Client: The target is a bacterial ferrous iron transporter FeoA-like domain-containing protein.

Target sequence: MMMPLTMANEGEANVIKRIGGKEEVRLFLEKLGFVVGGTVTVVSTNDGNMIVNVKDSRVAIGKDMANKIMV

Starting minibinder: MKEKYKLPEPFEENDPEVKKIRKRLLKLAKEKFGEEGLKLAKEAGIEKVFKDWGPIFYLPNTDDELARKVMLFLIKEAEKIKKEQ

Predicted complex (target, then binder):
Amino acid sequence: MMMPLTMANEGEANVIKRIGGKEEVRLFLEKLGFVVGGTVTVVSTNDGNMIVNVKDSRVAIGKDMANKIMV
Amino acid sequence: MKEKYKLPEPFEENDPEVKKIRKRLLKLAKEKFGEEGLKLAKEAGIEKVFKDWGPIFYLPNTDDELARKVMLFLIKEAEKIKKEQ
């Protein structure tokens, strides 16, 4: 069962199951550490926008992008 | 000197609209959080995926409460600007 990252709780580590969006965007996210099988931890949220820890990076993403990351 | 992760190369940054949006976001950060907020906003990397599904910011130090607040504020303001289009 998959859910968008926007539904994950703060402090919760999740395994990425799928990343939607265009190929260019997926390749960019992969360079930041967003890969299928990888782990993402939600650091802070506000109305679906969030700061996450992925690999060794702190990344702030908007809710539209977070909705494309299935965990 | 703190170790930093290299961000991927952004899209070409000659787009006047992207430059205007960045200038607007920096002004808002200064108005909301003062000079320290402006400094933090300048240090954040903005990646150019804005037109498709919003900006991505690289946060060099998310353990700092002010930095976290500034970055979440900037994402929220950037989303408002996107909706105006």

All structures and changes in binding here are predictions, not measurements.

The binder's strand residue Ile56 rests against target Phe28 and Met65. Is Ile56Lys bad news for binding?

Consultant: Yes, the predictions make it bad news, so the start remains the incumbent. The variant cannot be placed confidently on the target, probably because a charged side chain suits this hydrophobic patch poorly.

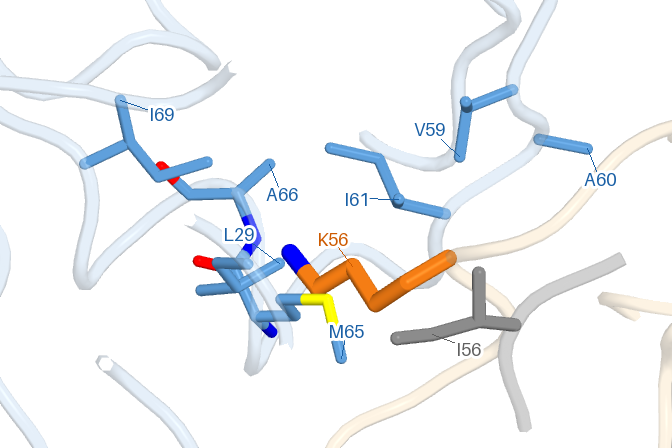
Ile56Lys is overlaid on the incumbent's pose, with the old side chain gray, the new one orange and target residues, including Val59, Ile61 and Met65, blue. Only one of the repeated predictions is pictured each time, with dashes for its possible hydrogen bonds; the text goes by what most predictions agree on, which may be fewer bonds.

Client: Binder Phe57 shares a backbone hydrogen bond with target Ala60. What would you anticipate from Phe57Tyr?

Consultant: Essentially no change in predicted binding, and the incumbent stays. Tyrosine keeps the bond, plausibly because an added ring hydroxyl leaves the backbone undisturbed.

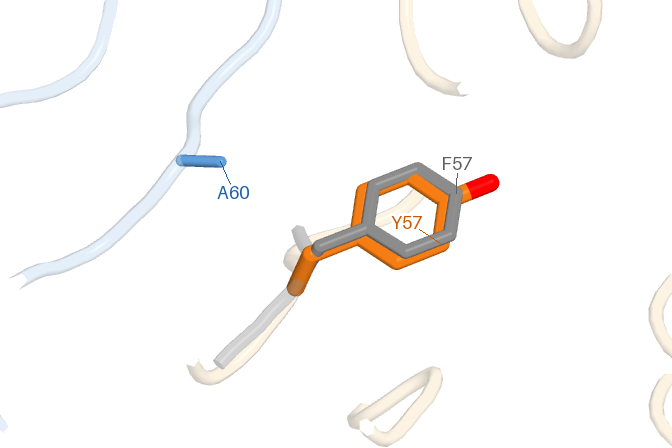
Phe57Tyr is shown beside target Ala60.

Client: Pro8, in a binder loop, touches target Lys31 and Leu32. What does Pro8Phe do to binding?

Consultant: Nothing notable in the predictions, so it is not kept. The new ring meets target Phe28 instead, apparently trading one contact for another of similar worth.

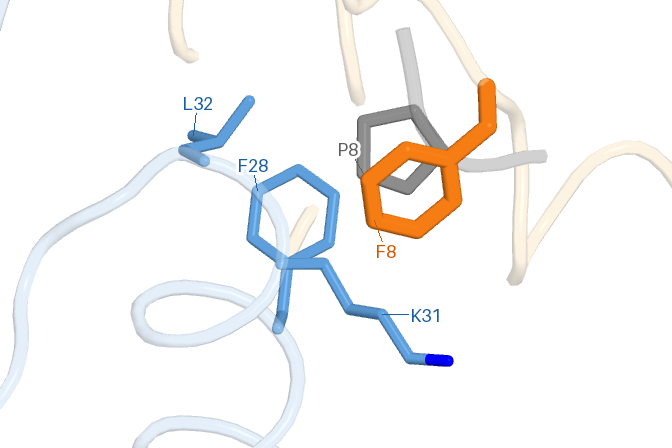
Pro8Phe appears with target Phe28, Lys31 and Leu32.

Client: The binder's loop residue Tyr5 lies against target Asp56. Does binding survive Tyr5Asn intact?

Consultant: Yes, it is predicted to stay intact, with no change of incumbent. Asparagine only grazes target Lys55, suggesting that the tyrosine contact contributes little.

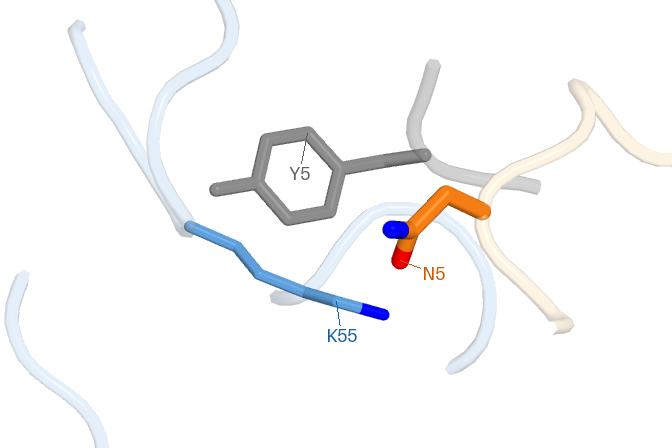
Tyr5Asn is shown near target Lys55, with the old binder overlaid on the new pose.

Client: Binder Leu7 has no steady target contact, while Leu59, on the strand, touches target Arg58 and hydrogen-bonds to its backbone. Is binding impaired by Leu7Phe with Leu59Met?

Consultant: No, modelled binding is preserved, though neither mutation is carried forward. Phe7 reaches target Ser57, and Met59 keeps the backbone bond while touching target Ile51 and Arg58. Flexible, hydrophobic methionine seems a reasonable stand-in for leucine.

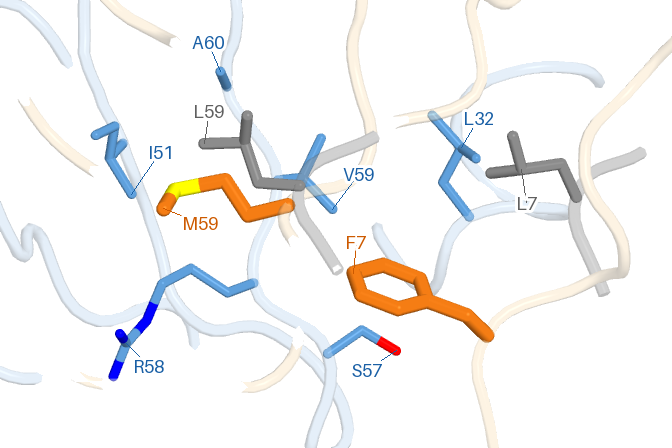
Leu7Phe and Leu59Met appear with target residues including Ile51, Ser57 and Arg58.

Client: Binder Phe57 pairs with the backbone of target Ala60, and loop residue Thr62 brushes target Arg58. Is Phe57Tyr with Thr62Ser bad news?

Consultant: Yes, predicted binding weakens, and the pair is dropped. No reliable pose emerges to explain why. Since Phe57Tyr alone is neutral, suspicion falls on Thr62Ser or the combination.

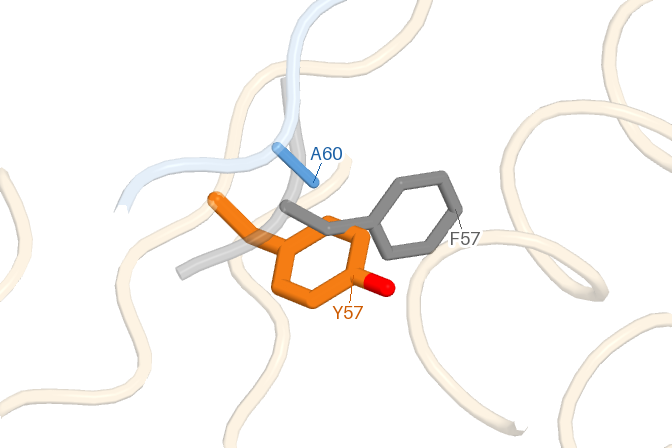
The Phe57Tyr mutation of this pair is shown with target Ala60.

Client: Binder Phe57 and Leu59 bond to the backbones of target Ala60 and Arg58, respectively. What would you expect from Phe57Glu with Leu59Trp?

Consultant: A decline in computed binding, so the incumbent stands. The pose is uncertain. New charge and bulk may upset the strand pairing, but neither mutation can be blamed alone.

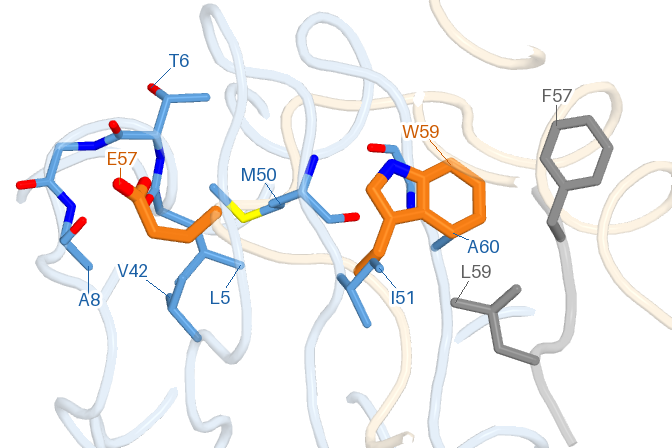
Phe57Glu and Leu59Trp are overlaid on the incumbent's pose, with target residues including Met50, Ile51 and Ala60.

Client: Leu72, on a binder helix, sits against target Asn46, Met50 and Ile51. What does Leu72Ser do?

Consultant: Predicted binding holds steady, and leucine stays. Serine hardly reaches target Ile51, but binder Trp53, Asn61 and Ile75 gain contacts with target Gly21, Ser57 and Gly62, respectively, which may compensate.

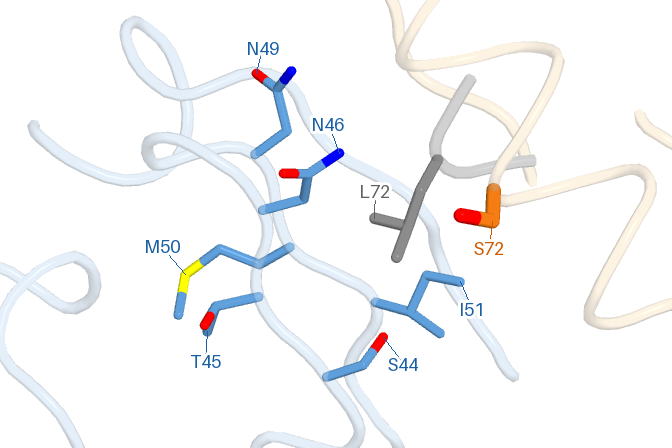
Leu72Ser appears with target residues including Asn46, Met50 and Ile51.

Client: Glu47, in a binder loop, leans on target Phe28. Does binding survive Glu47Gly intact?

Consultant: Yes, and it is predicted to improve, making this variant the incumbent. Gly47 scarcely meets target Phe28, but binder Pro10 and Val49 now contact that ring, and binder Phe11 reaches target Leu32. Removing a charged side chain and freeing the backbone may let nonpolar residues settle onto the target helix.

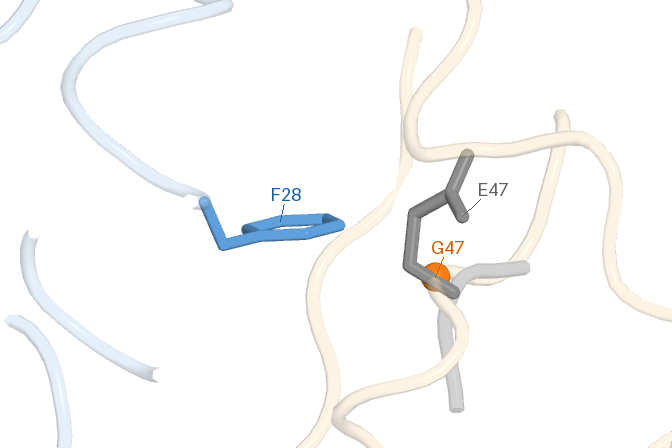
Glu47Gly is shown beside target Phe28.

Client: The binder's helical Glu79 lies near a like charge, target Asp64. Is binding impaired by Glu79Phe?

Consultant: Yes, the prediction is impaired binding, so glutamate stays. Phenylalanine only skims target Asp64. Binder Pro55 loses its backbone bond to target Gly62, and binder Arg68 loses contact with target Ile51. Those losses may outweigh any relief from repulsion.

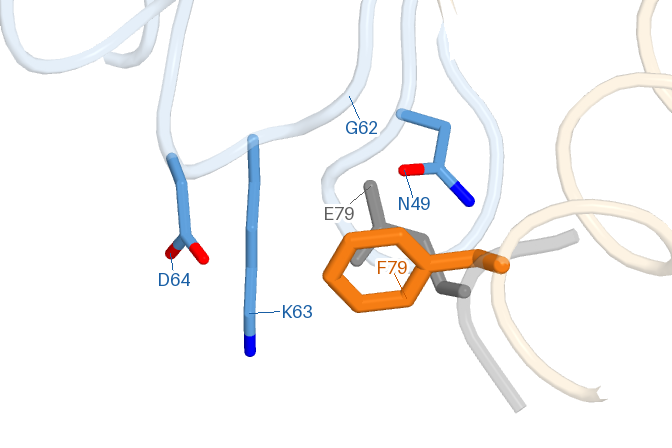
Glu79Phe appears with target Asn49, Gly62, Lys63 and Asp64.

Client: On the same binder helix, Met71 makes only glancing contact with target Ile51. What would you anticipate from Met71Tyr?

Consultant: An improvement in predicted binding, and it joins Glu47Gly in the incumbent. Tyrosine's own contact remains marginal. Elsewhere, binder Phe50 gains target Val25 and Phe28, and binder Trp53 gains target Leu29, while binder Val49 leaves Phe28. The benefit may therefore be indirect, through repositioning of that loop.

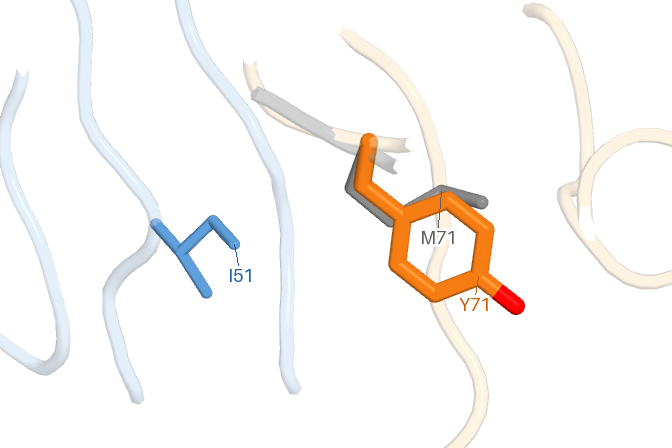
Met71Tyr is shown beside target Ile51.

Client: Binder Leu59 now nestles among target Ile51, Arg58, Val59 and Ala60, keeping its backbone bond. What does Leu59Trp alone do?

Consultant: It greatly weakens predicted binding and is dropped. Tryptophan keeps those contacts, but binder Pro10, Phe11 and Phe50 lose contacts with the target helix, while binder Val49 and Tyr58 gain some. The bulky ring probably forces a less favorable seating of the binder.

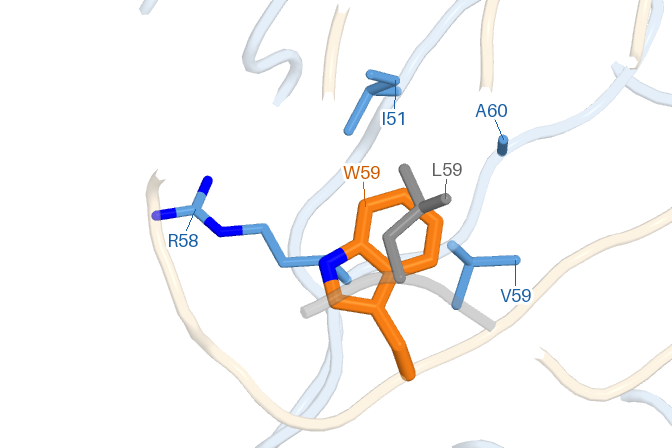
Leu59Trp appears with target Ile51, Arg58, Val59 and Ala60.

Client: Binder Leu72 still touches target Asn46, Met50 and Ile51. Does binding survive Leu72Val intact?

Consultant: No, modelled binding weakens, so the incumbent holds. Valine misses target Met50, and binder Glu79 loses a hydrogen bond to the backbone of target Lys63. Size alone is an unlikely explanation, since serine is tolerated in the starting design. Valine's branching near the backbone may suit the helix poorly, or this incumbent may depend more on leucine.

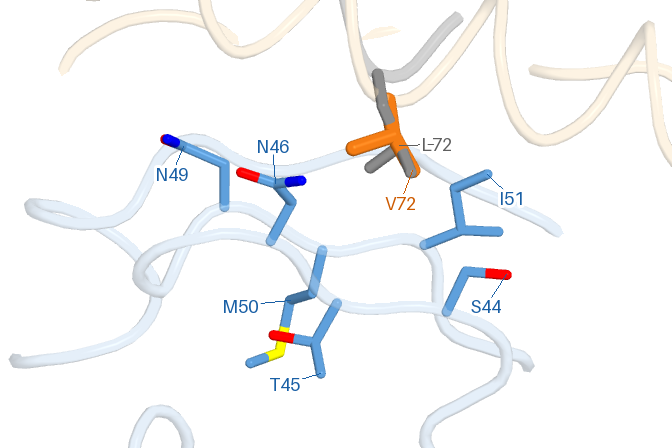
Leu72Val appears with target residues including Asn46, Met50 and Ile51.

Client: In the binder's loops, Pro10 touches target Phe28, Lys31 and Leu32, while Val49 has no steady partner. Is binding impaired by Pro10Phe with Val49Ile?

Consultant: Not at all; predicted binding is enhanced, and both enter the incumbent. Phe10 keeps proline's partners, and Ile49 still lacks a steady one. Binder Phe50 gains target Met65 and binder Tyr58 gains target Leu32, although binder Pro55 packs less against target Gly62. A larger ring may cover the helix better, but the credit belongs to the pair.

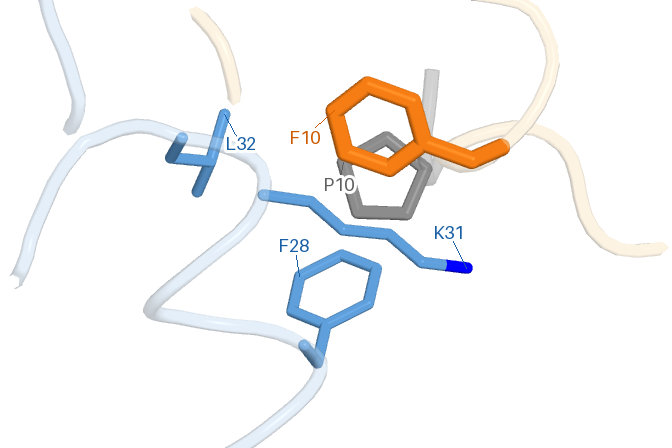
Pro10Phe is shown with target Phe28, Lys31 and Leu32.

Client: Binder Phe11 touches target Phe28, and binder Ile56 touches target Phe28, Ile61 and Met65. Is Phe11Tyr with Ile56Met bad news?

Consultant: Yes, it is bad news for predicted binding, and neither is kept. Met56 adds target Leu32 and Val59, but Tyr11 has no lasting contact, and binder Phe50 and Tyr58 stop packing against target Met65 and Ser57, respectively. Either the added hydroxyl or the longer chain could unsettle this hydrophobic cluster.

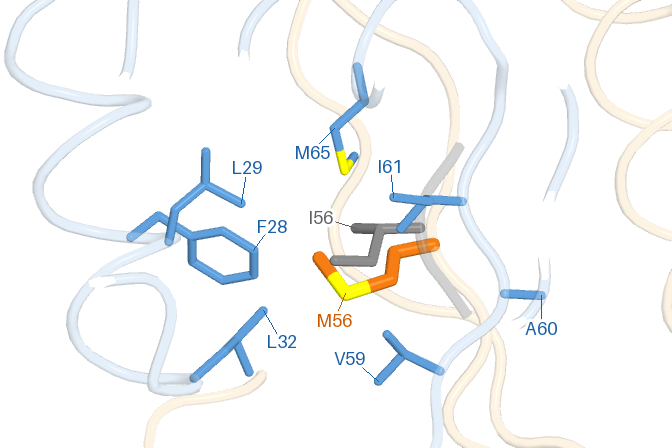
Ile56Met appears with target residues including Phe28, Leu32, Val59, Ile61 and Met65.

Client: Binder Leu59 remains against target Ile51, Arg58, Val59 and Ala60. What would you expect from Leu59Thr?

Consultant: A decline in computed binding, so leucine stays. Threonine keeps the backbone bond to target Arg58 but loses the packing, probably because it is too short and polar to fill the site.

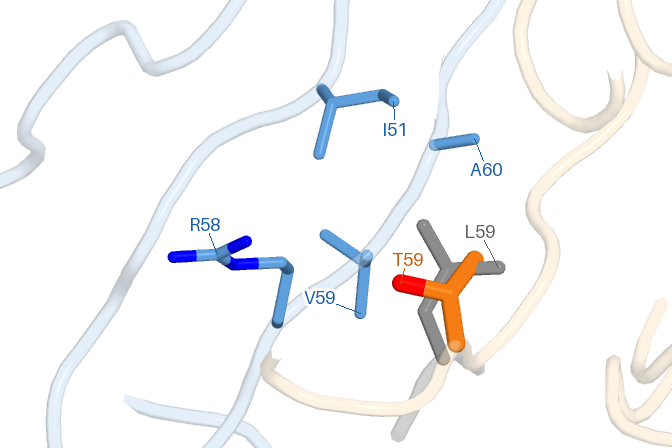
Leu59Thr is shown with target Ile51, Arg58, Val59 and Ala60.

Client: Which design is best overall?

Consultant: The one carrying Pro10Phe, Glu47Gly, Val49Ile and Met71Tyr, which is predicted to bind far better than the start.

Its sequence: MKEKYKLPEFFEENDPEVKKIRKRLLKLAKEKFGEEGLKLAKEAGIGKIFKDWGPIFYLPNTDDELARKVYLFLIKEAEKIKKEQ

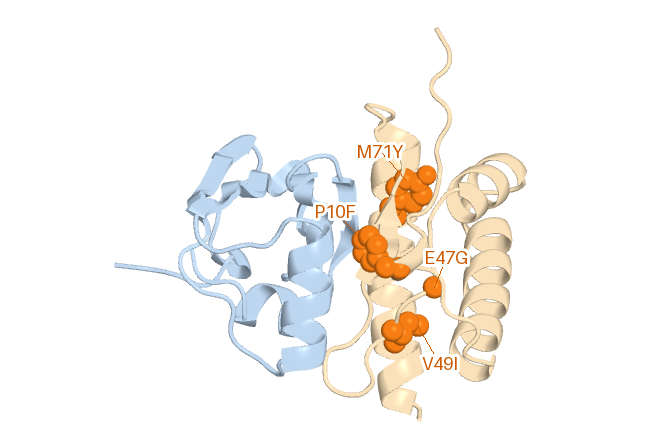
The final complex shows the target in pale blue, the binder in pale orange and the side chains that differ from the start as orange spheres.

Client: What does this target want from a binder?

Consultant: The predictions favor a binder strand paired with the target's, with backbone bonds from binder Pro55, Phe57 and Leu59 to target Gly62, Ala60 and Arg58, respectively. On that binder strand, position 56 suits isoleucine, 57 accepts phenylalanine or tyrosine, and 59 prefers a medium-sized hydrophobic side chain such as leucine or perhaps methionine.

They also favor aromatic cover over target Val25, Phe28, Leu32 and Met65, supplied by binder Phe10, Phe11, Phe50, Trp53 and Tyr58. On the binder helix, nonpolar Leu72 and Ile75 cover the region around target Ile51 and Ala60. Binder Gly47 and Tyr71 seem to help indirectly.

The predictions argue against lysine at binder position 56, glutamate at 47, tryptophan or threonine at 59, valine at 72 and phenylalanine at 79. Above all, they favor side chains that fit their own site without pulling the binder's loops off the target's hydrophobic patch.